The target is the Fe2OG dioxygenase domain-containing protein from Spirochaetia.

Target sequence: MGLKDWEAFYSVYRPGSYYRRHIDNFRGKNRRIITFILYLNQNWEKQKGGQLRIYWDPGKASPSSNPGASGIPESRKEIIVSSENDVLKWQECYLDIEPVAGRLVVFYAPELEHEVLPCFSDRYCITGWLRR

Starting minibinder sequence: MRVVRVRLRPSDDGGELAMPPDELERLLRDRGIVLIVDVPGPSIDPEAVVETLRAAREIPAGELWLVVRATRDGAAPFEFVRPRR

This is the structural model for those sequences.
Amino acid sequence: MGLKDWEAFYSVYRPGSYYRRHIDNFRGKNRRIITFILYLNQNWEKQKGGQLRIYWDPGKASPSSNPGASGIPESRKEIIVSSENDVLKWQECYLDIEPVAGRLVVFYAPELEHEVLPCFSDRYCITGWLRR
Amino acid sequence: MRVVRVRLRPSDDGGELAMPPDELERLLRDRGIVLIVDVPGPSIDPEAVVETLRAAREIPAGELWLVVRATRDGAAPFEFVRPRR
Repeated sequence: MGLKDWEAFYSVYRPGSYYRRHIDNFRGKNRRIITFILYLNQNWEKQKGGQLRIYWDPGKASPSSNPGASGIPESRKEIIVSSENDVLKWQECYLDIEPVAGRLVVFYAPELEHEVLPCFSDRYCITGWLRR
Repeated sequence: MRVVRVRLRPSDDGGELAMPPDELERLLRDRGIVLIVDVPGPSIDPEAVVETLRAAREIPAGELWLVVRATRDGAAPFEFVRPRR
């Protein structure tokens, strides 16, 4: 079925605020299908924190952590694979997105795992969902 | 997962990204895309953005197109609208 409605909120994260790692619509517990986030922070410097950290499947990580490969995760991965007891030991694959004004981030709410890192200045955004 | 980055430039022809909701959902779900759209230019006016969202409240979500527009004033570069003819 198609999308039926939407919601949106103007949000402020005060210094020291964060949002721990989650999926917006984990296991279909709500109607949120598409997440959109419009960032509003002028002159945001990396030292202010507040990055949106998005995660992806570590099974795609290269054992060598090839630093020159296009599309390489921002974190290094260590993958240890044994023949009978495959042991995946890796750093998490993630990408940090700065919450700079004029940036719109859009993703699939039921599957994308993400967090907001601690911020050290007031951090503004408009967050919303298209819902089924 | 793929991250797709789009940087808009103000122009009569090229300063707009418009996506119907069905296509947007397919890209995000089926292709595993995180879409990042950057609108260069002046500061965004959050009250103007909220007003465009409120104006869209009467449009059913299945008819909403996501439109991102790079304008010289930058006040409300993001809106949901019914597609124009």

All structures here are computed, and their implications for binding are predictions that no experiment has tested.

## Trial 1

What does V37I, in binder strand 3, do to the starting design?

Result: Predicted affinity is about the same. Isoleucine keeps the backbone hydrogen bond to target L104 and adds packing there, while binder L35 loses its packing against target V106. The starting design remains the parent, the best design so far, on which each trial builds.

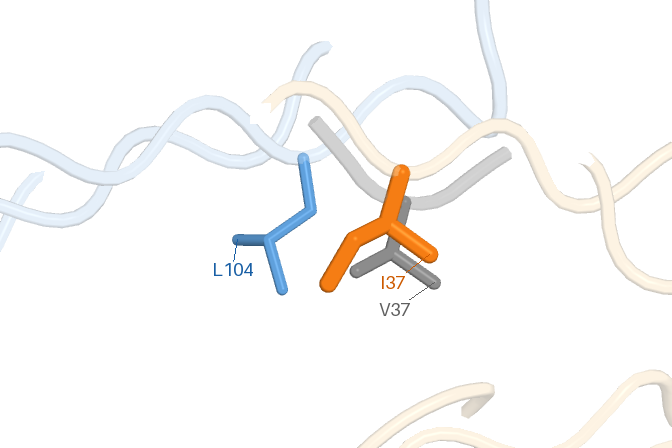
V37I beside target L104, with the old side chain gray, the new one orange and the target blue. The close-ups each come from a single predicted structure, whose polar contacts are dashed; the description keeps to bonds found in a majority of the models.

## Trial 2

How does V68I, in binder strand 4, compare with the parent?

Result: It comes out behind in the prediction. Isoleucine turns a glancing contact with target L104 into packing, but binder L66 loses that same partner. The two side chains may compete for space.

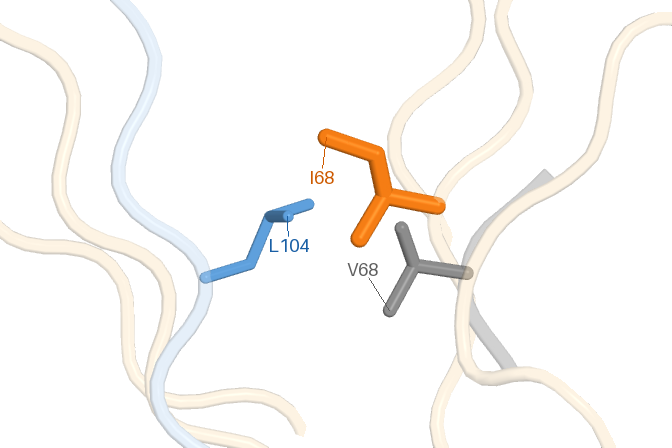
V68I with target L104.

## Trial 3

What follows from P46V in binder helix 2?

Result: Predicted affinity holds steady, and the parent stays. Valine lies against target Y10 and L40 as proline does, suggesting that either compact, nonpolar side chain suits this spot.

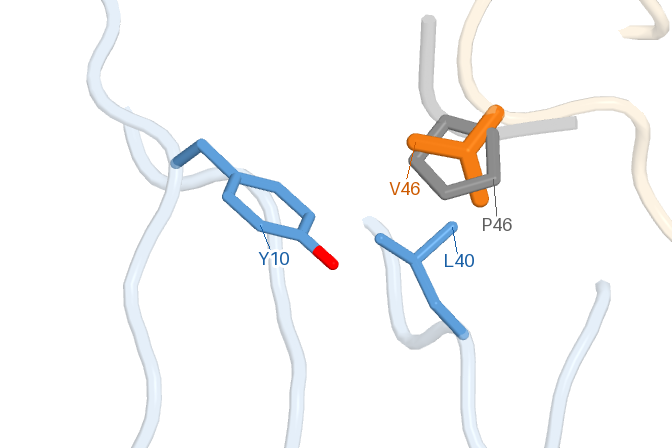
P46V with target Y10 and L40.

## Trial 4

How does A56F, farther along binder helix 2, fare?

Result: Predicted affinity falls. Like alanine, phenylalanine only grazes target W6, and binder L66 loses contact with target L104. The ring may disturb nearby packing without adding any at the interface.

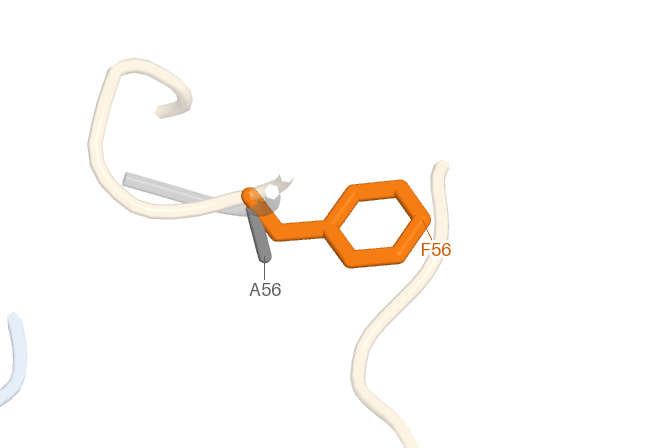
A56F, with the old binder overlaid on the new pose.

## Trial 5

What is the effect of I36W in binder strand 3?

Result: The prediction is roughly level, so the parent stays. Tryptophan keeps the contacts with target I97 and R103 and also reaches L95. There seems to be room for a large ring, but little reward for it.

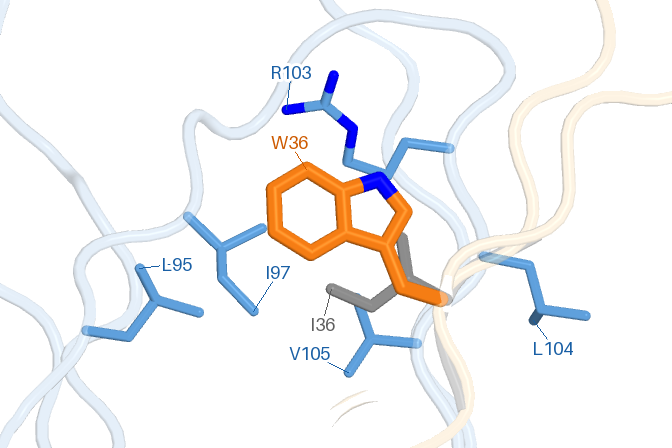
I36W with target L95, I97, R103, L104 and V105.

## Trial 6

Where does L24Y, in binder helix 1, leave the design?

Result: Predicted affinity decreases sharply. Leucine nestles against target I34 and V106, whereas tyrosine only brushes I34. Binder F78 and F80 also lose target F36 and L130, respectively, so the rigid ring may shift how the binder sits.

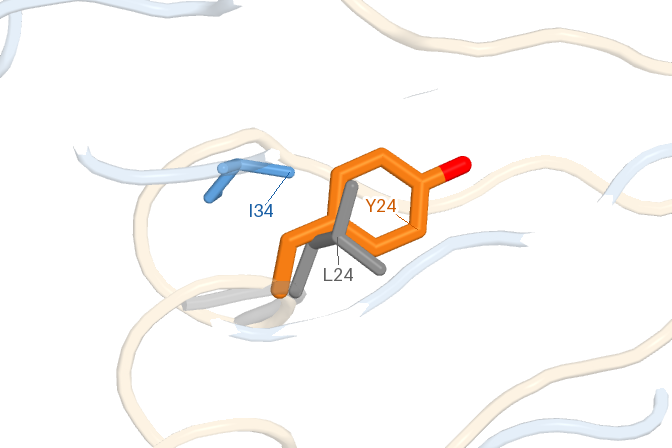
L24Y near target I34, with the old binder overlaid on the new pose.

## Trial 7

What happens with V50M in binder helix 2?

Result: Predicted affinity rises, and this design becomes the parent. Valine scarcely reaches target I126, while methionine settles against A8, Y10 and I126. Its longer, flexible chain probably fills unused hydrophobic space, outweighing the packing that binder L24 and L35 lose at target V106.

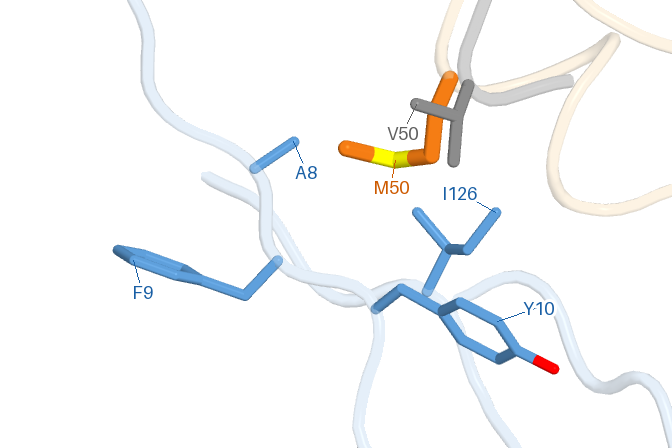
V50M with target A8, F9, Y10 and I126.

## Trial 8

How does the parent respond to A56L in helix 2?

Result: Predicted affinity falls steeply. Leucine, like alanine, hardly meets target W6. Binder R57 loses target W6 and binder A61 loses packing against target K4, although contacts form elsewhere. As with phenylalanine, bulk may be the problem, but the contacts do not explain the size of the fall.

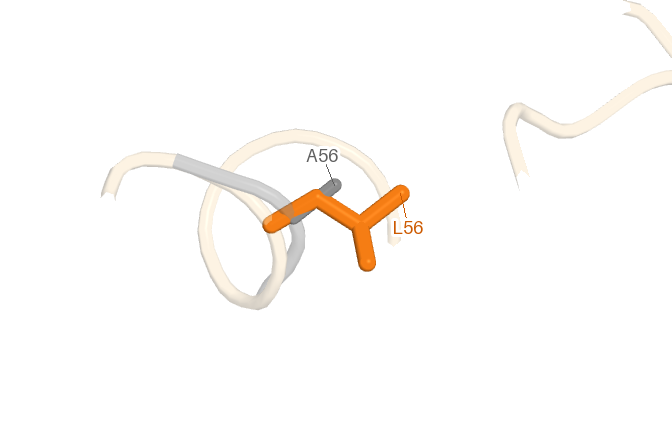
A close view of binder mutation A56L.

## Trial 9

What do P46A in binder helix 2 and G74S in a loop do together?

Result: Predicted affinity is essentially unchanged, and neither is kept. Alanine preserves the contact with target Y10, and binder position 74 has no lasting target contact in either form. The proline ring appears dispensable.

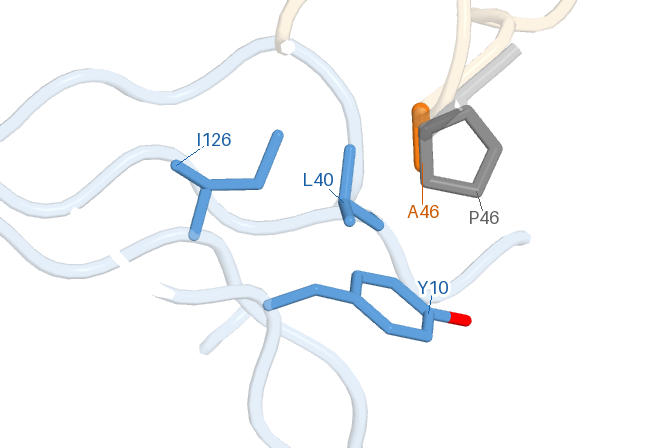
P46A with target Y10, L40 and I126.

## Trial 10

What about P46W at the same helix position?

Result: Predicted affinity decreases. Tryptophan retains target Y10 and adds L40, but binder I44 loses target L38. Since proline, valine and alanine are tolerated, this site probably prefers a small side chain.

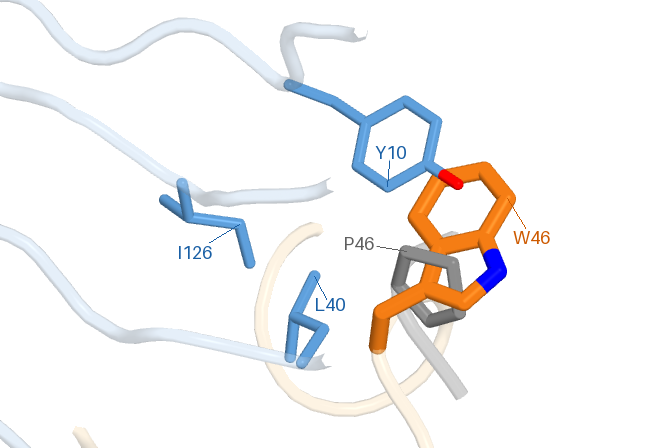
P46W with target Y10, L40 and I126.

## Trial 11

How do E25P in binder helix 1 and L35G in strand 3 fare?

Result: The pair comes out far behind in the prediction. In the parent, E25 touches target I33 and forms a salt bridge with R132, while binder L35 shares a backbone hydrogen bond with target V106. The mutant cannot be placed reliably, so its contacts are unknown. Proline can break a helix and glycine can loosen a strand, and either could be responsible.

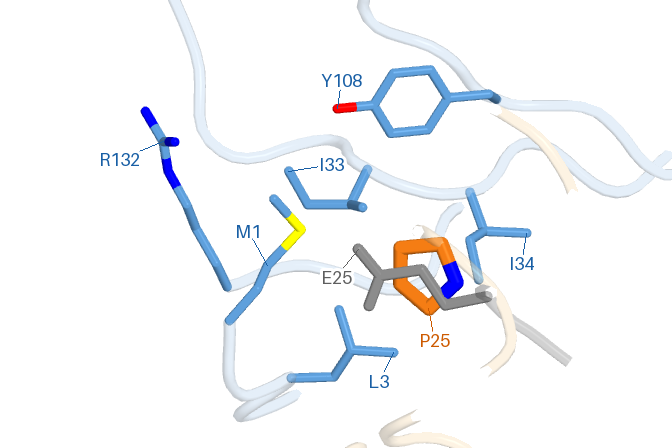
E25P with target residues including I33, I34, Y108 and R132.

## Trial 12

What comes of pairing L35I in binder strand 3 with F78K in strand 5?

Result: There is a large fall in predicted affinity. Isoleucine keeps the backbone hydrogen bond to target V106, but lysine gives up the phenylalanine's contacts with target F36, L38 and L104. A charged group suits that hydrophobic patch poorly, making F78K the likelier cause, though it is not tested alone.

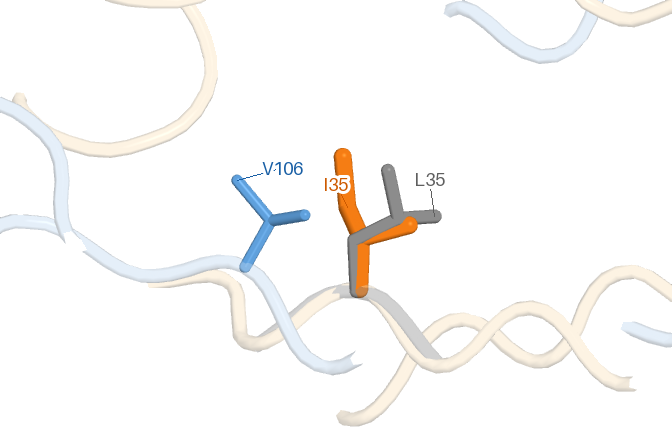
L35I near target V106, with the old binder overlaid on the new pose.

## Trial 13

How does L53W, in binder helix 2, affect the prediction?

Result: Predicted affinity falls. Leucine rests on target W6, and tryptophan extends this to A8, F36 and I126. Binder F78, however, loses target F36, so the new ring may crowd out a more useful contact.

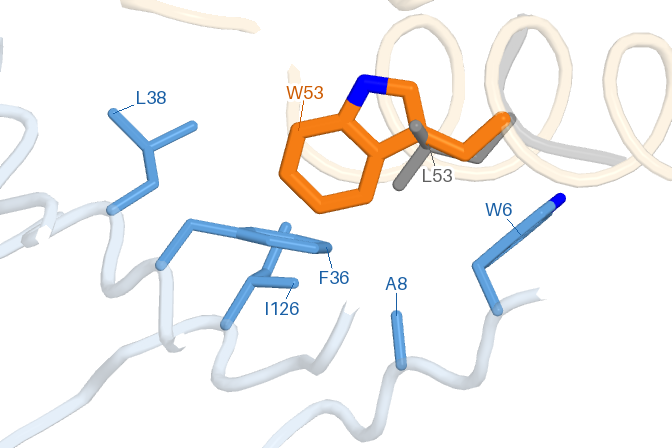
L53W near target W6, A8, F36, L38 and I126, with the old binder overlaid on the new pose.

## Trial 14

What happens when R29K in binder helix 1 joins A56V in helix 2?

Result: Predicted affinity increases, and both mutations enter the parent. Lysine keeps the contact with target Y108 without arginine's close approach to target R132, which may ease repulsion between positive charges. Valine, like alanine, only skims target W6. Elsewhere, binder A61 gains a backbone hydrogen bond to target L3, and binder P77 meets target L38. Neither mutation can be credited alone.

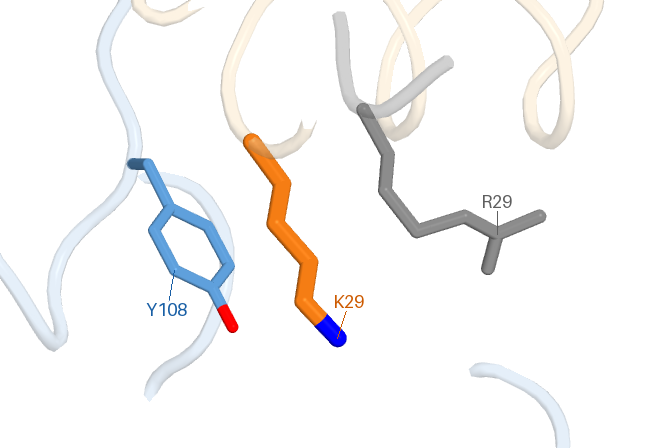
R29K with target Y108.

## Trial 15

What does L28A do in binder helix 1?

Result: The design comes out behind in the prediction. Leucine spans target I34, V106, F107 and Y108, while alanine reaches only Y108. A single methyl group probably leaves this hydrophobic surface underfilled.

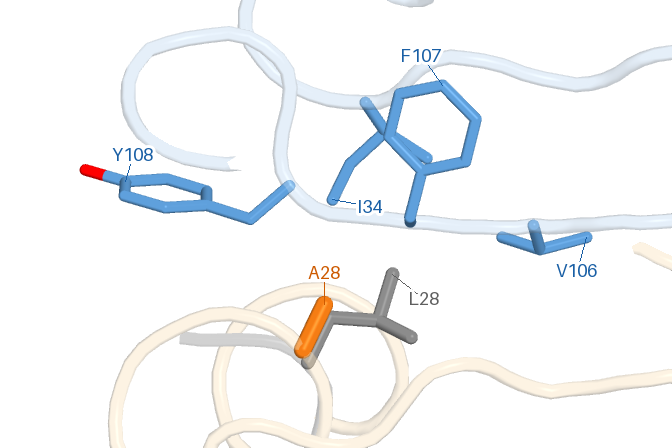
L28A with target I34, V106, F107 and Y108.

## Trial 16

How do I36T and V39L, both in binder strand 3, compare with the parent?

Result: Predicted affinity decreases. Threonine keeps target V105 but loses I97 and R103. Leucine retains the backbone hydrogen bond to target G102 and adds packing there. The smaller, polar threonine is a plausible cause, although the two effects are not separated.

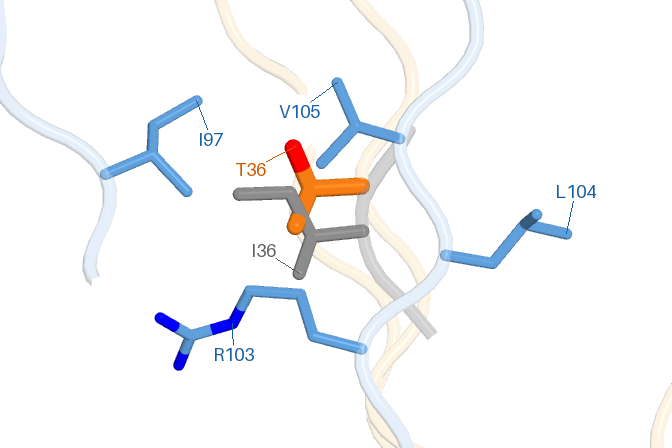
I36T with target I97, R103, L104 and V105.

## Trial 17

What follows from V37W in binder strand 3 with F78Y in strand 5?

Result: Predicted affinity falls sharply. Tryptophan keeps the backbone hydrogen bond to target L104 and adds packing against L104 and V106. Tyrosine still covers target F36, L38 and L104, while binder A61 loses its hydrogen bond to target L3. These contacts leave so large a fall unexplained, though crowding by tryptophan or burial of the tyrosine hydroxyl could contribute.

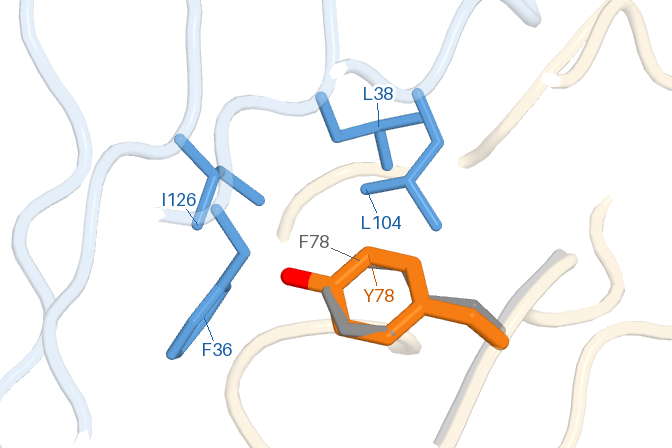
F78Y with target F36, L38, L104 and I126.

## Trial 18

What is the combined effect of L24Q and R31Y in binder helix 1?

Result: Predicted affinity stays about level, and neither is kept. Glutamine trades leucine's packing against target I34 for faint contact with I34 and L130, and binder position 31 has no stable target partner before or after. Binder E25 loses its salt bridge to target R132, and binder L28 loses target F107 and Y108. New contacts, such as binder L53 with target F36, may compensate.

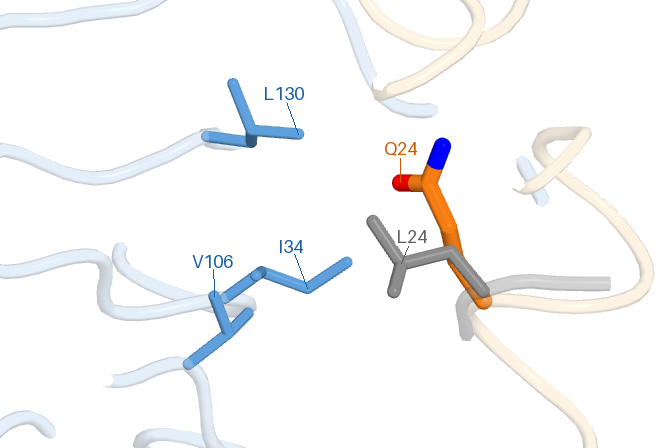
L24Q with target I34, V106 and L130.

## Trial 19

How do V6I in binder strand 1 and K29R in helix 1 fare together?

Result: The prediction is about even, and the parent stays. Isoleucine gains a contact with target K77. Arginine keeps target Y108 and again approaches the positive R132. This hints that lysine alone does not explain the gain in trial 14, although V6I could mask a cost.

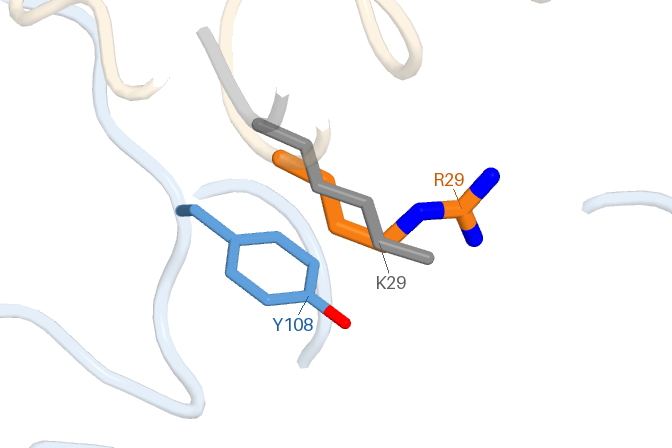
K29R with target Y108.

## The resulting design

The best design overall comes from trial 14. It carries R29K, V50M and A56V, and comes out far ahead of the start in the prediction, with a confidently modeled interface.

Final sequence: MRVVRVRLRPSDDGGELAMPPDELERLLKDRGIVLIVDVPGPSIDPEAVMETLRAVREIPAGELWLVVRATRDGAAPFEFVRPRR

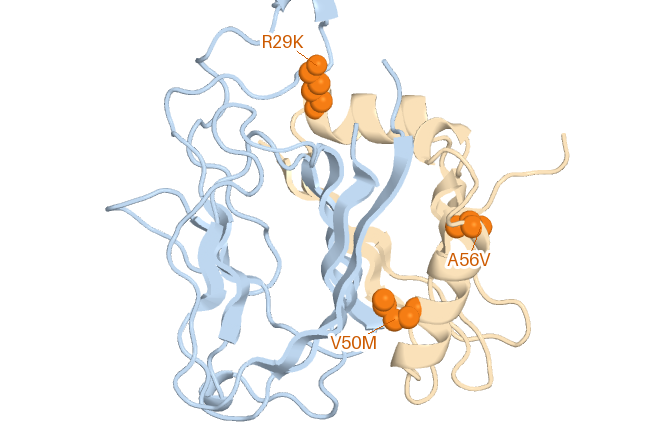
The final complex, with the target pale blue, the binder pale orange and the side chains that differ from the start as orange spheres.

## What this target wants from a binder

The predictions favor a binder strand whose L35, V37 and V39 form backbone hydrogen bonds with target V106, L104 and G102, flanked by hydrophobic side chains. These include leucine at binder position 28 for the patch around target V106, a sizable nonpolar residue at 36 for target I97, and phenylalanine at 78 for target F36, L38 and L104. Methionine at binder position 50, reaching target A8 and I126, gives the only predicted gain traced to a single mutation. Binder E25 and D38 supply negative charges opposite target R132 and R103. Binder K29 and V56 are favored as a pair, and position 46 accepts several compact residues.

The predictions disfavor large aromatic rings at binder positions 24, 46 and 53, leucine or phenylalanine at 56, isoleucine at 68 and alanine at 28. Paired mutations also suggest caution with polar groups at 36 and 78, tryptophan at 37, and proline at 25 or glycine at 35. Added contacts alone do not reliably raise predicted affinity, particularly when a larger side chain takes a contact away from its neighbor.